The starting design is a nanobody bound, in a predicted complex, to ribosomal RNA large subunit methyltransferase H from Pseudomonadota. Every structure and effect described here is computed, and none has been confirmed by experiment.

Target sequence: MKITIINIANKMPSWVEDGCNEYLKRINRGKYSCQILEIKCDKNNKRSALENMELEAKKIELAIPHGSFVIALDERGKSLDSIKFAHLLEKTTLDTPQICFIIGGADGIHPSLRAKAHLNISLSAFVFPHALVRVIILEQVYRAISILENHPYHRE

Starting nanobody: QVQLVESGGGSVQAGGSLRLSCAASGVAPRIILMGWFRQAPGKQREFVAAIFLRLRLPYYADSVKGRFTITRDNAKNTMYLQMDSLKPEDTAVYYCNALSFSGDEPMAAYWGQGTQVTVSS

In silico complex, binder last:
């Protein structure tokens, strides 16, 4: 199973990178592989939020691995608990070779891209700075894998 | 339900120091992340610092980096914010926050009631 996280951001502080690397190391074992693809934000401040989201959506669509089950992370999406999230990963693995999570930029994910996603999920993580959402989603992915593998991490 | 109790706020002169603490208690889902936010009068609540409890990895807003230190005590579910080299711009109500989860409930964010920090010139 391959997991790809597409993120719109220009900068990753070193300690965020450390947090991401710790969870990537834990996920990247056995039958799972996970990577983060960083897409740079546009620098043109004269565009509207919707125009920025549209340009970002075009870049995101080009980066989605072919045949992926696409999950958009959006505050308007469904809320899932850890058991349901693990079940989603397990069921998706049976049907597709890849899962792709999308984290939009500061303005969010363009409505056309949200509509094309197979699923929209809400995580309360959006109260935190955008940079931290990467670490939070990686923690949630690892927790889901830990549930499926009955690893003590999910019980602690 | 997670309950968050802040303490350690107060008044201090510019250049001084304060230490805030946040204790998490109650019948709670596991806490993944704890953090501090602040709100000055007439402004939006802004992020200050956070720490991932399992990895003990801190993260800081640019405005406080190098001056503030977030740590976790050896006691479970207790977090501190050491604030050094305080500036009048740091004057705000400081809120503790926790991001938690439960196996049978969605991820949720919890907030404390806030503690006032006042930095005078």
């Amino acid at each position: 199973m391959k997991i790809t996280i597409i993120n719109i951001a220009n900068k990753m502080p070193s300690w965020v990178e450390d947090g991401c690397n710790e969870y990537l190391k834990r996920i990247n074992r056995g039958k799972y592989s996970c990577q983060i693809l960083e897409i740079k934000c546009d620098k043109n401040n004269k565009r509207s939020a919707l125009e920025n989201m549209e340009l970002e959506a075009k870049k995101i669509e080009l980066a989605i691995p072919h045949g992926s089950f696409v999950i958009a992370l959006d505050e308007r999406g469904k809320s899932l608990d850890s058991i349901k999230f693990a079940h989603l990963l397990e069921k998706t693995t049976l049907d597709t070779p890849q899962i792709c999570f999308i984290i939009g930029g500061a303005d969010g994910i363009h409505p056309s891209l949200r509509a094309k996603a197979h699923l929209n999920i809400s995580l309360s993580a959006f109260v935190f700075p955008h940079a931290l959402v990467r670490v939070i989603i990686l923690e949630q992915v690892y927790r889901a894998i830990s549930i499926l593998e009955n690893h003590p991490y999910h019980r602690e | 339900q997670v309950q968050l109790v802040e303490s350690g706020g107060g008044s201090v002169q510019a250049g001084g120091s304060l230490r805030l603490s946040c204790a998490a208690s109650g019948v709670a889902p596991r806490i993944i992340l704890m953090g501090w936010f602040r709100q000055a009068p007439g402004k939006q609540r802004e992020f200050v610092a956070a720490i991932f409890l399992r990895l003990r990895l801190p993260y800081y807003a640019d405005s406080v980096k190098g001056r503030f230190t977030i740590t976790r005590d050896n006691a479970k579910n207790t977090m501190y914010l050491q604030m050094d080299s305080l500036k009048p711009e740091d004057t705000a109500v400081y809120y503790c926050n926790a991001l938690s989860f439960s196996g049978d409930e969605p991820m949720a964010a919890y907030w404390g009631q806030g503690t006032q920090v006042t930095v005078s010139s």

Residues are numbered sequentially along each chain, without an antibody scheme. The nanobody's Leu33, Phe37, Phe47 and Leu99 gather around the target's Phe128. CDR2 lies across helices bearing the target's Trp15, Tyr23 and Leu132, while CDR3 reaches target residues Ser79, Ser82 and Gln140. Each design is compared with the reference, the best design up to that point.

## Design 1: Y59N/D104E/M107L

Combining Y59N in CDR2 with D104E/M107L in CDR3 has a strongly negative predicted effect, and no reliable pose emerges. In the reference, Tyr59 covers the target's Trp15, Val16 and Leu132, and Met107 lies against its Leu123, Ile136 and Gln140. Small, polar asparagine or branched leucine may fit these sites poorly, but the substitutions cannot be judged separately.

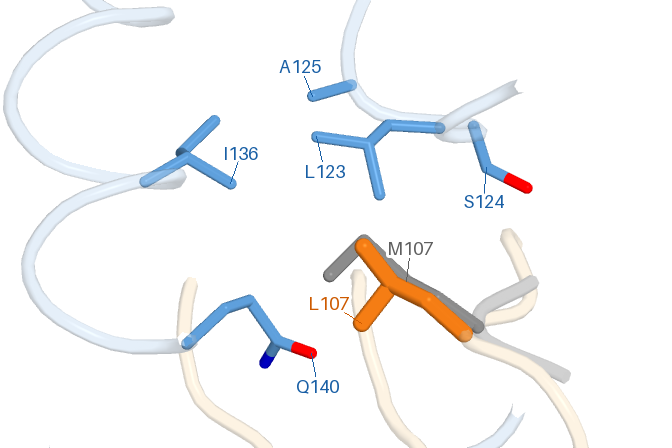
M107L near target Leu123, Ile136 and Gln140, with the old side chain gray, the new one orange and target residues blue, as in all close-ups. The close-ups each come from a single predicted structure, whose polar contacts are dashed; a bond that most other predictions lack is treated as absent in the text.

## Design 2: R30F

The predicted effect of R30F in CDR1 is neutral. Arg30 hydrogen-bonds to the backbone of the target's Arg155 and Glu156, whereas phenylalanine only grazes that region. Those bonds, at the target's chain end, appear to contribute little.

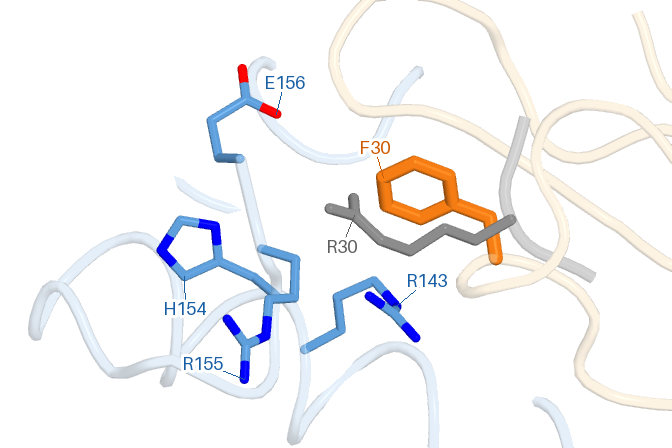
R30F beside target Arg143, His154, Arg155 and Glu156.

## Design 3: F52W/L55F/L99K

For F52W/L55F in CDR2 with L99K in CDR3, the predicted effect is strongly negative. The pose is too uncertain to show new contacts. Phe52 originally meets the target's Leu132, Val135 and Ile136, and Leu99 its Phe128 and Ile136. Extra bulk or a buried charge could disrupt this hydrophobic surface.

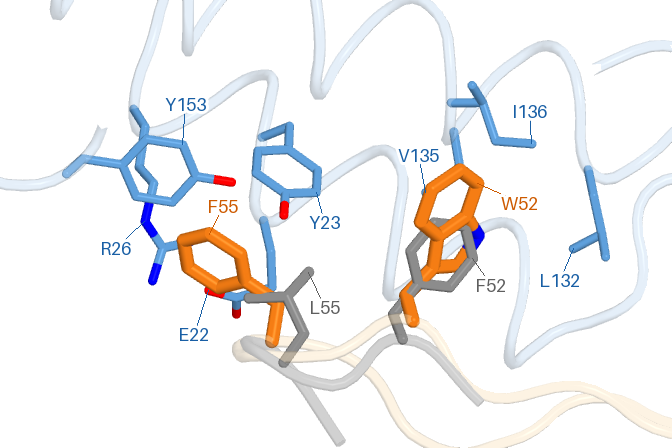
L55F and F52W laid onto the earlier pose, near target Tyr23, Arg26 and Val135.

## Design 4: F101Y

F101Y in CDR3 leaves the prediction about level. Tyrosine stays against the target's Ser82 and Arg143 and adds hydrogen bonds to Arg143 and the His154 backbone, while the binder's Met107 loses target Ile136. New hydrogen bonds may only repay the cost of displacing water.

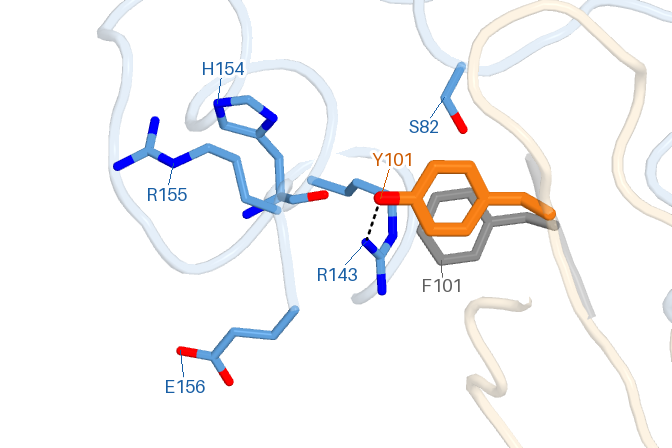
F101Y with target Ser82, Arg143 and His154.

## Design 5: F52Y/P106K/A108T

With F52Y in CDR2 and P106K/A108T in CDR3, the predicted effect is sharply negative, and the binder has no dependable placement. Tyrosine brings a hydroxyl to a hydrophobic site, and lysine replaces a rigid proline resting on the target's Ser79 and Leu80. Either could be responsible.

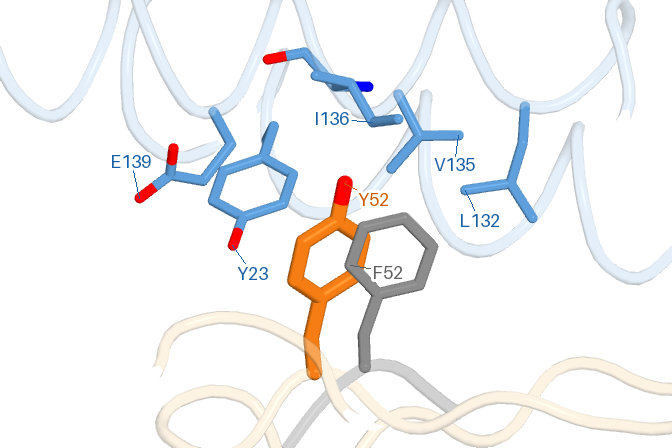
F52Y near target Leu132, Val135 and Ile136.

## Design 6: Y59V

Y59V in CDR2 makes no appreciable predicted difference. Of tyrosine's target partners, valine keeps only Trp15, and the pose shifts. The binder's Leu33 and Ala50 leave target Phe128, while its Phe47 gains Trp15 and its Leu55 gains Arg26. This rearrangement may compensate for the missing ring.

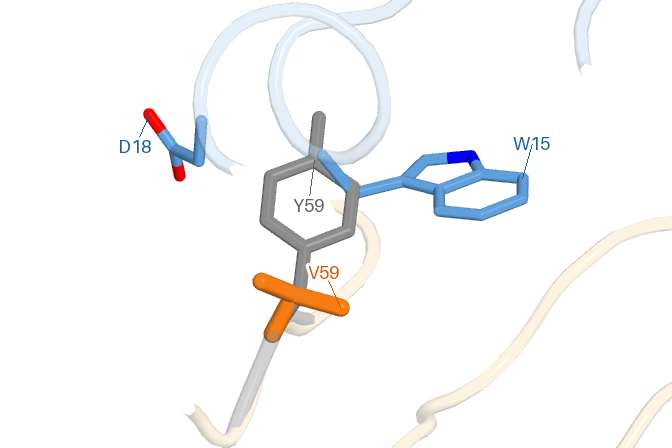
Y59V near target Trp15 and Asp18, with the old binder laid onto the new pose.

## Design 7: L33M/L55F/Y59P

L33M in CDR1 together with L55F/Y59P in CDR2 gives a large negative predicted effect, with no trustworthy pose. Leu33 normally touches the target's Phe128, and proline at binder position 59 removes a backbone amide hydrogen and may distort the strand. No single cause can be assigned.

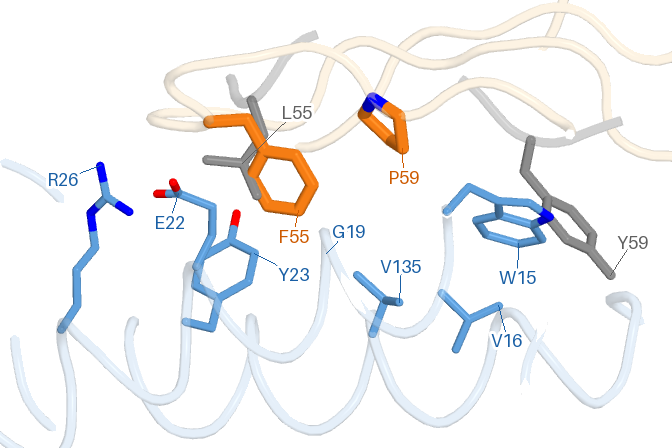
L55F and Y59P near target Trp15, Glu22 and Tyr23.

## Design 8: L55I

The prediction is essentially unchanged by L55I in CDR2. Isoleucine meets the target's Glu22 and Tyr23 just as leucine does, suggesting that either nonpolar shape serves. The starting design remains the reference.

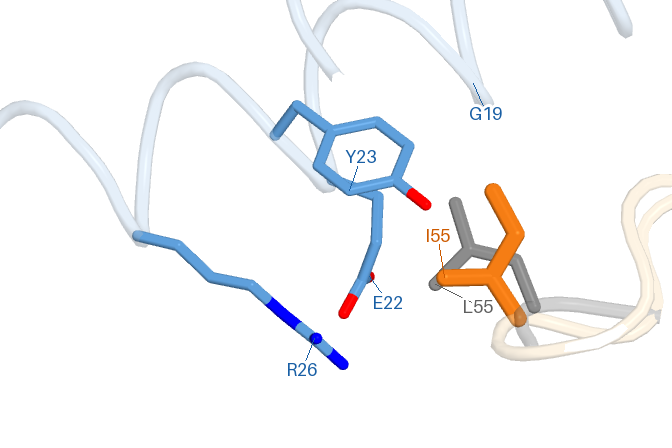
L55I beside target Glu22 and Tyr23.

## Design 9: F52M/F101G/G103F

F52M in CDR2 plus F101G/G103F in CDR3 has a neutral predicted effect. Met52 moves from the hydrophobic patch toward the target's Tyr23 and Glu139. Gly101 gives up Ser82 and Arg143, but Phe103 settles against target Ile83 and Ile147 and forms a backbone hydrogen bond with Ile83. The relocated ring may offset the lost one.

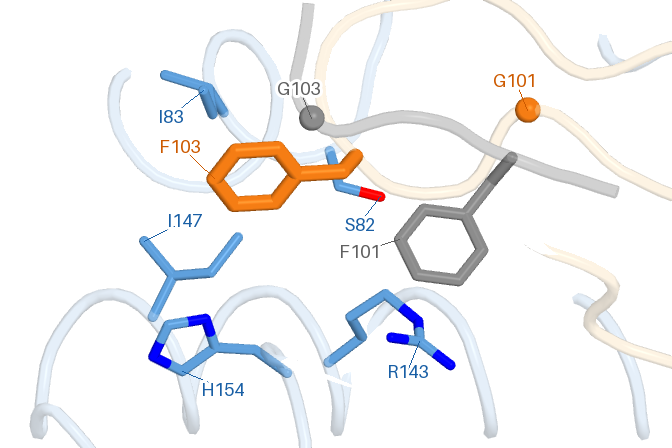
G103F and F101G with target Ile83, Arg143 and Ile147.

## Design 10: Y59F

Y59F in CDR2 has a positive predicted effect. The ring keeps the target's Trp15 and Leu132 and exchanges Pro13, Val16 and Pro129 for Gly19 and Val135. Without a hydroxyl that needs a polar partner, it probably sits more comfortably between these helices. Valine also lacks the hydroxyl but reaches only Trp15, so ring size seems to matter too. This design becomes the reference.

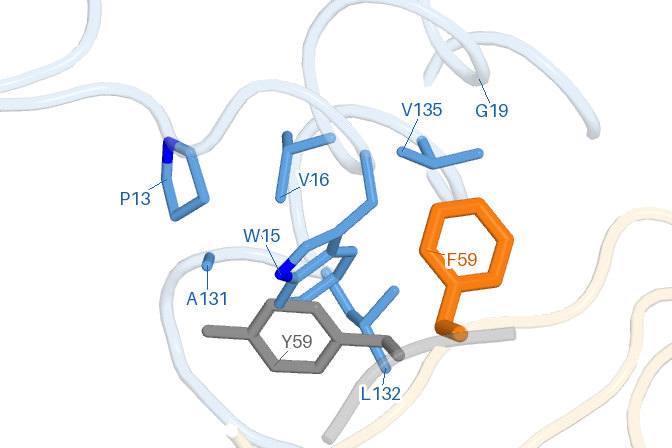
Y59F among target Trp15, Gly19, Leu132 and Val135.

## Design 11: S102Q

For S102Q in CDR3, the predicted effect is negligible. Serine only brushes the target's Asp81 and Ser82, and glutamine finds no stable partner. The neighboring Gly103 gains backbone hydrogen bonds to target Ser82 and Ile83, without a net benefit.

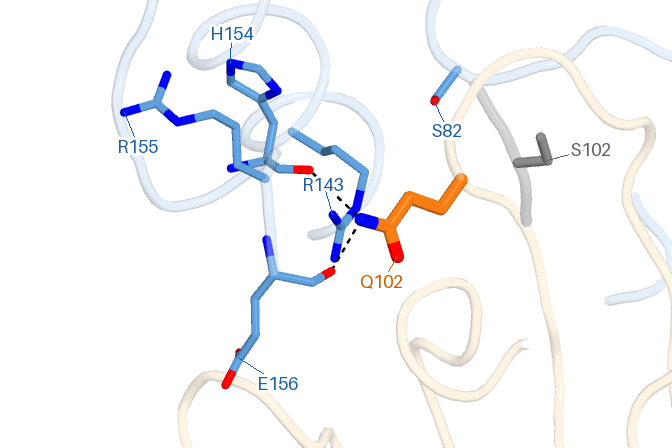
S102Q near target Ser82 and Arg143.

## Design 12: L55F/F101Q/A109L

The predicted effect of L55F in CDR2 with F101Q/A109L in CDR3 is positive. Phe55 retains the target's Tyr23, Arg26 and Tyr153 and adds Glu22. Gln101 trades contact with target Arg143 for a hydrogen bond to Gln140, and Leu109 extends from target Val127 to Phe128.

Fuller hydrophobic coverage and a matched polar group are both plausible contributors. L55F also appears in designs 3 and 7, so it is evidently tolerated in at least some contexts. All three substitutions enter the reference.

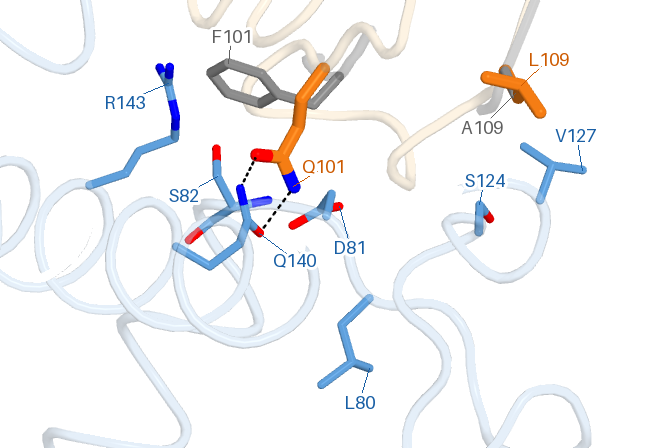
F101Q and A109L with target Ser82, Val127 and Gln140.

## Design 13: F55N

With F55N in CDR2, the predicted effect is negative. Asparagine hydrogen-bonds to the target's Tyr23 but gives up the ring's packing against Glu22, Tyr23, Arg26 and Tyr153. Since leucine and isoleucine are also tolerated here, nonpolar bulk seems more valuable than this bond.

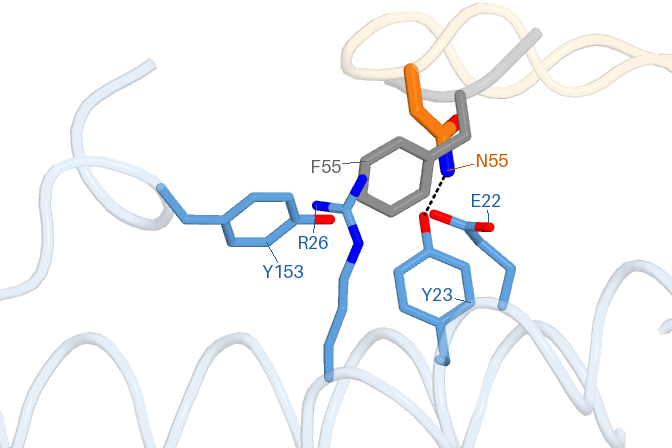
F55N with target Glu22, Tyr23, Arg26 and Tyr153.

## Design 14: F52A/L57Q/L109S

F52A/L57Q in CDR2 with L109S in CDR3 produces a strongly negative predicted effect. Ala52 no longer reaches the target's Val135 and Ile136, Gln57 slides from Glu22 toward Asp18, and Ser109 merely skims Val127 and loses Phe128. Stripping hydrophobic surface from several sites at once is the likely cost.

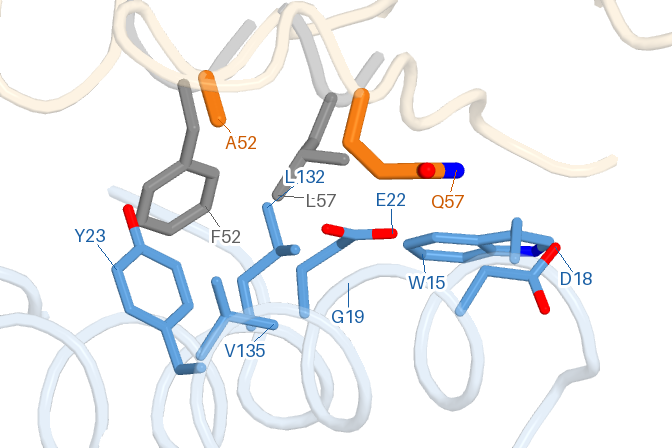
L57Q and F52A near target Asp18, Gly19 and Val135.

## Design 15: L33Y/F59W/D104R

The predicted effect is strongly negative for L33Y/F59W/D104R, one substitution in each CDR. Tyr33 exchanges the target's Phe128 and Ile136 for Leu132, Trp59 keeps only Trp15, and Arg104 remains peripheral. Framework residues Phe37 and Phe47 both lose target Phe128, suggesting that the larger side chains push the binder out of place.

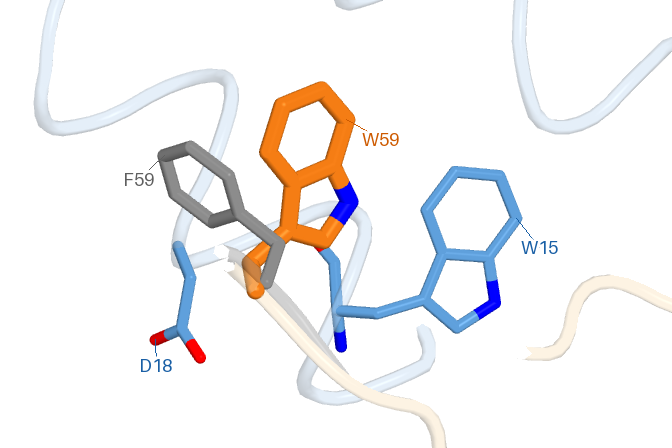
F59W near target Trp15 and Asp18, with the old binder laid onto the new pose.

## Design 16: F52L/L57T/P106L

Introducing F52L/L57T in CDR2 and P106L in CDR3 has a large negative predicted effect. Leu52 leaves the target's Val135 and Ile136 for Tyr23, Thr57 hardly reaches Glu22, and Leu106 shifts from Ser79 to Leu80 and Asp81. Thinner helix coverage and a less rigid CDR3 may both contribute.

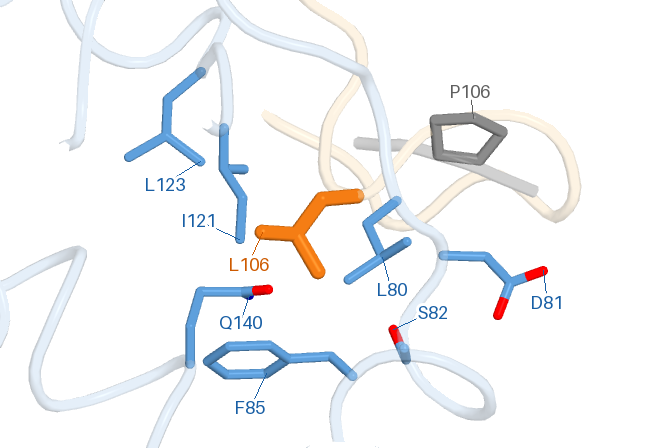
P106L near target Leu80, Asp81 and Ser82.

## Design 17: N97R/D104E/E105D

N97R/D104E/E105D, all in CDR3, gives a sharply negative predicted effect. These positions touch the target only lightly before and after, so their own contacts explain little. The binder's Phe37 loses target Val127 and its Phe47 loses Phe128, perhaps because a long, charged arginine crowds that hydrophobic cluster.

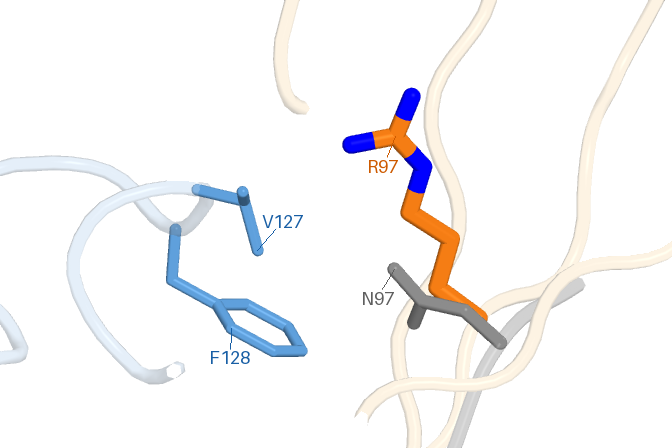
N97R beside target Val127 and Phe128.

## Design 18: I32V/F52M/A108D

For I32V/F52M/A108D, one substitution in each CDR, the predicted effect is positive. Val32 keeps the target's Glu139 and releases Arg143, while Asp108 just brushes Ser124. Met52 retains target Val135 and trades Ile136 for Tyr23 and Glu139. The binder's Leu33 also gains target Leu132, and its Leu99 gains Phe128.

Flexible methionine may let its neighbors settle more closely, but it also appears in the neutral design 9 and cannot take sole credit. All three substitutions are kept.

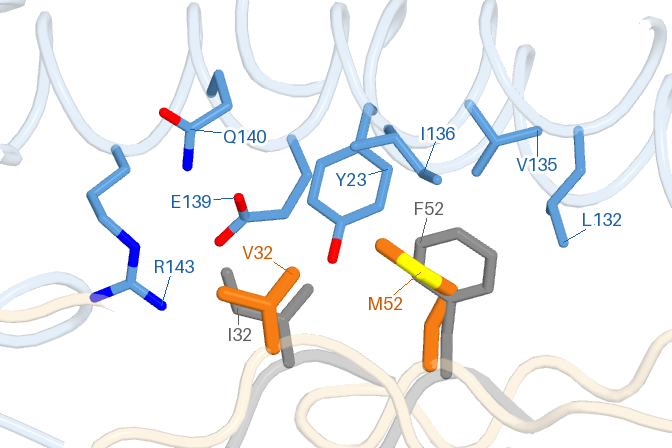
F52M and I32V with target Tyr23, Val135 and Glu139.

## What the predictions favor

Design 18 is the best overall. It carries I32V/F52M/L55F/Y59F/F101Q/A108D/A109L, has a confidently modelled interface and is predicted to improve greatly on the start.

Final nanobody: QVQLVESGGGSVQAGGSLRLSCAASGVAPRIVLMGWFRQAPGKQREFVAAIMLRFRLPFYADSVKGRFTITRDNAKNTMYLQMDSLKPEDTAVYYCNALSQSGDEPMDLYWGQGTQVTVSS

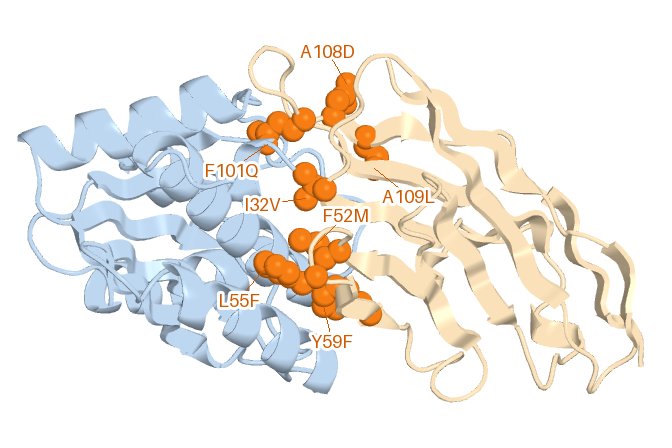
The final complex, with the target pale blue, the binder pale orange and side chains that differ from the start as orange spheres.

The predictions favor a hydrophobic enclosure for the target's Val127 and Phe128, built from the binder's Leu33, Phe37, Phe47, Leu99 and Leu109. Along the target helices, they favor phenylalanine at binder position 59 against Trp15, Leu132 and Val135, and nonpolar bulk at 55 against Tyr23 and Arg26. These two preferences are the best supported, because single substitutions test them. Methionine or phenylalanine suits position 52, with leucine at 57.

On the more polar side, the favored CDR3 uses Gln101 to hydrogen-bond to target Gln140, keeps Pro106 and Met107, and makes backbone hydrogen bonds to target Ser79, Leu80, Ser82 and Ser124. Swaps at binder positions 30 and 102 change little.

The predictions discourage trading nonpolar coverage at position 55 for a hydrogen bond. Less certainly, since the evidence comes from combined substitutions, they discourage positive charge at binder positions 97 and 99, tryptophan at 52 or 59, and shrinking several hydrophobic side chains together.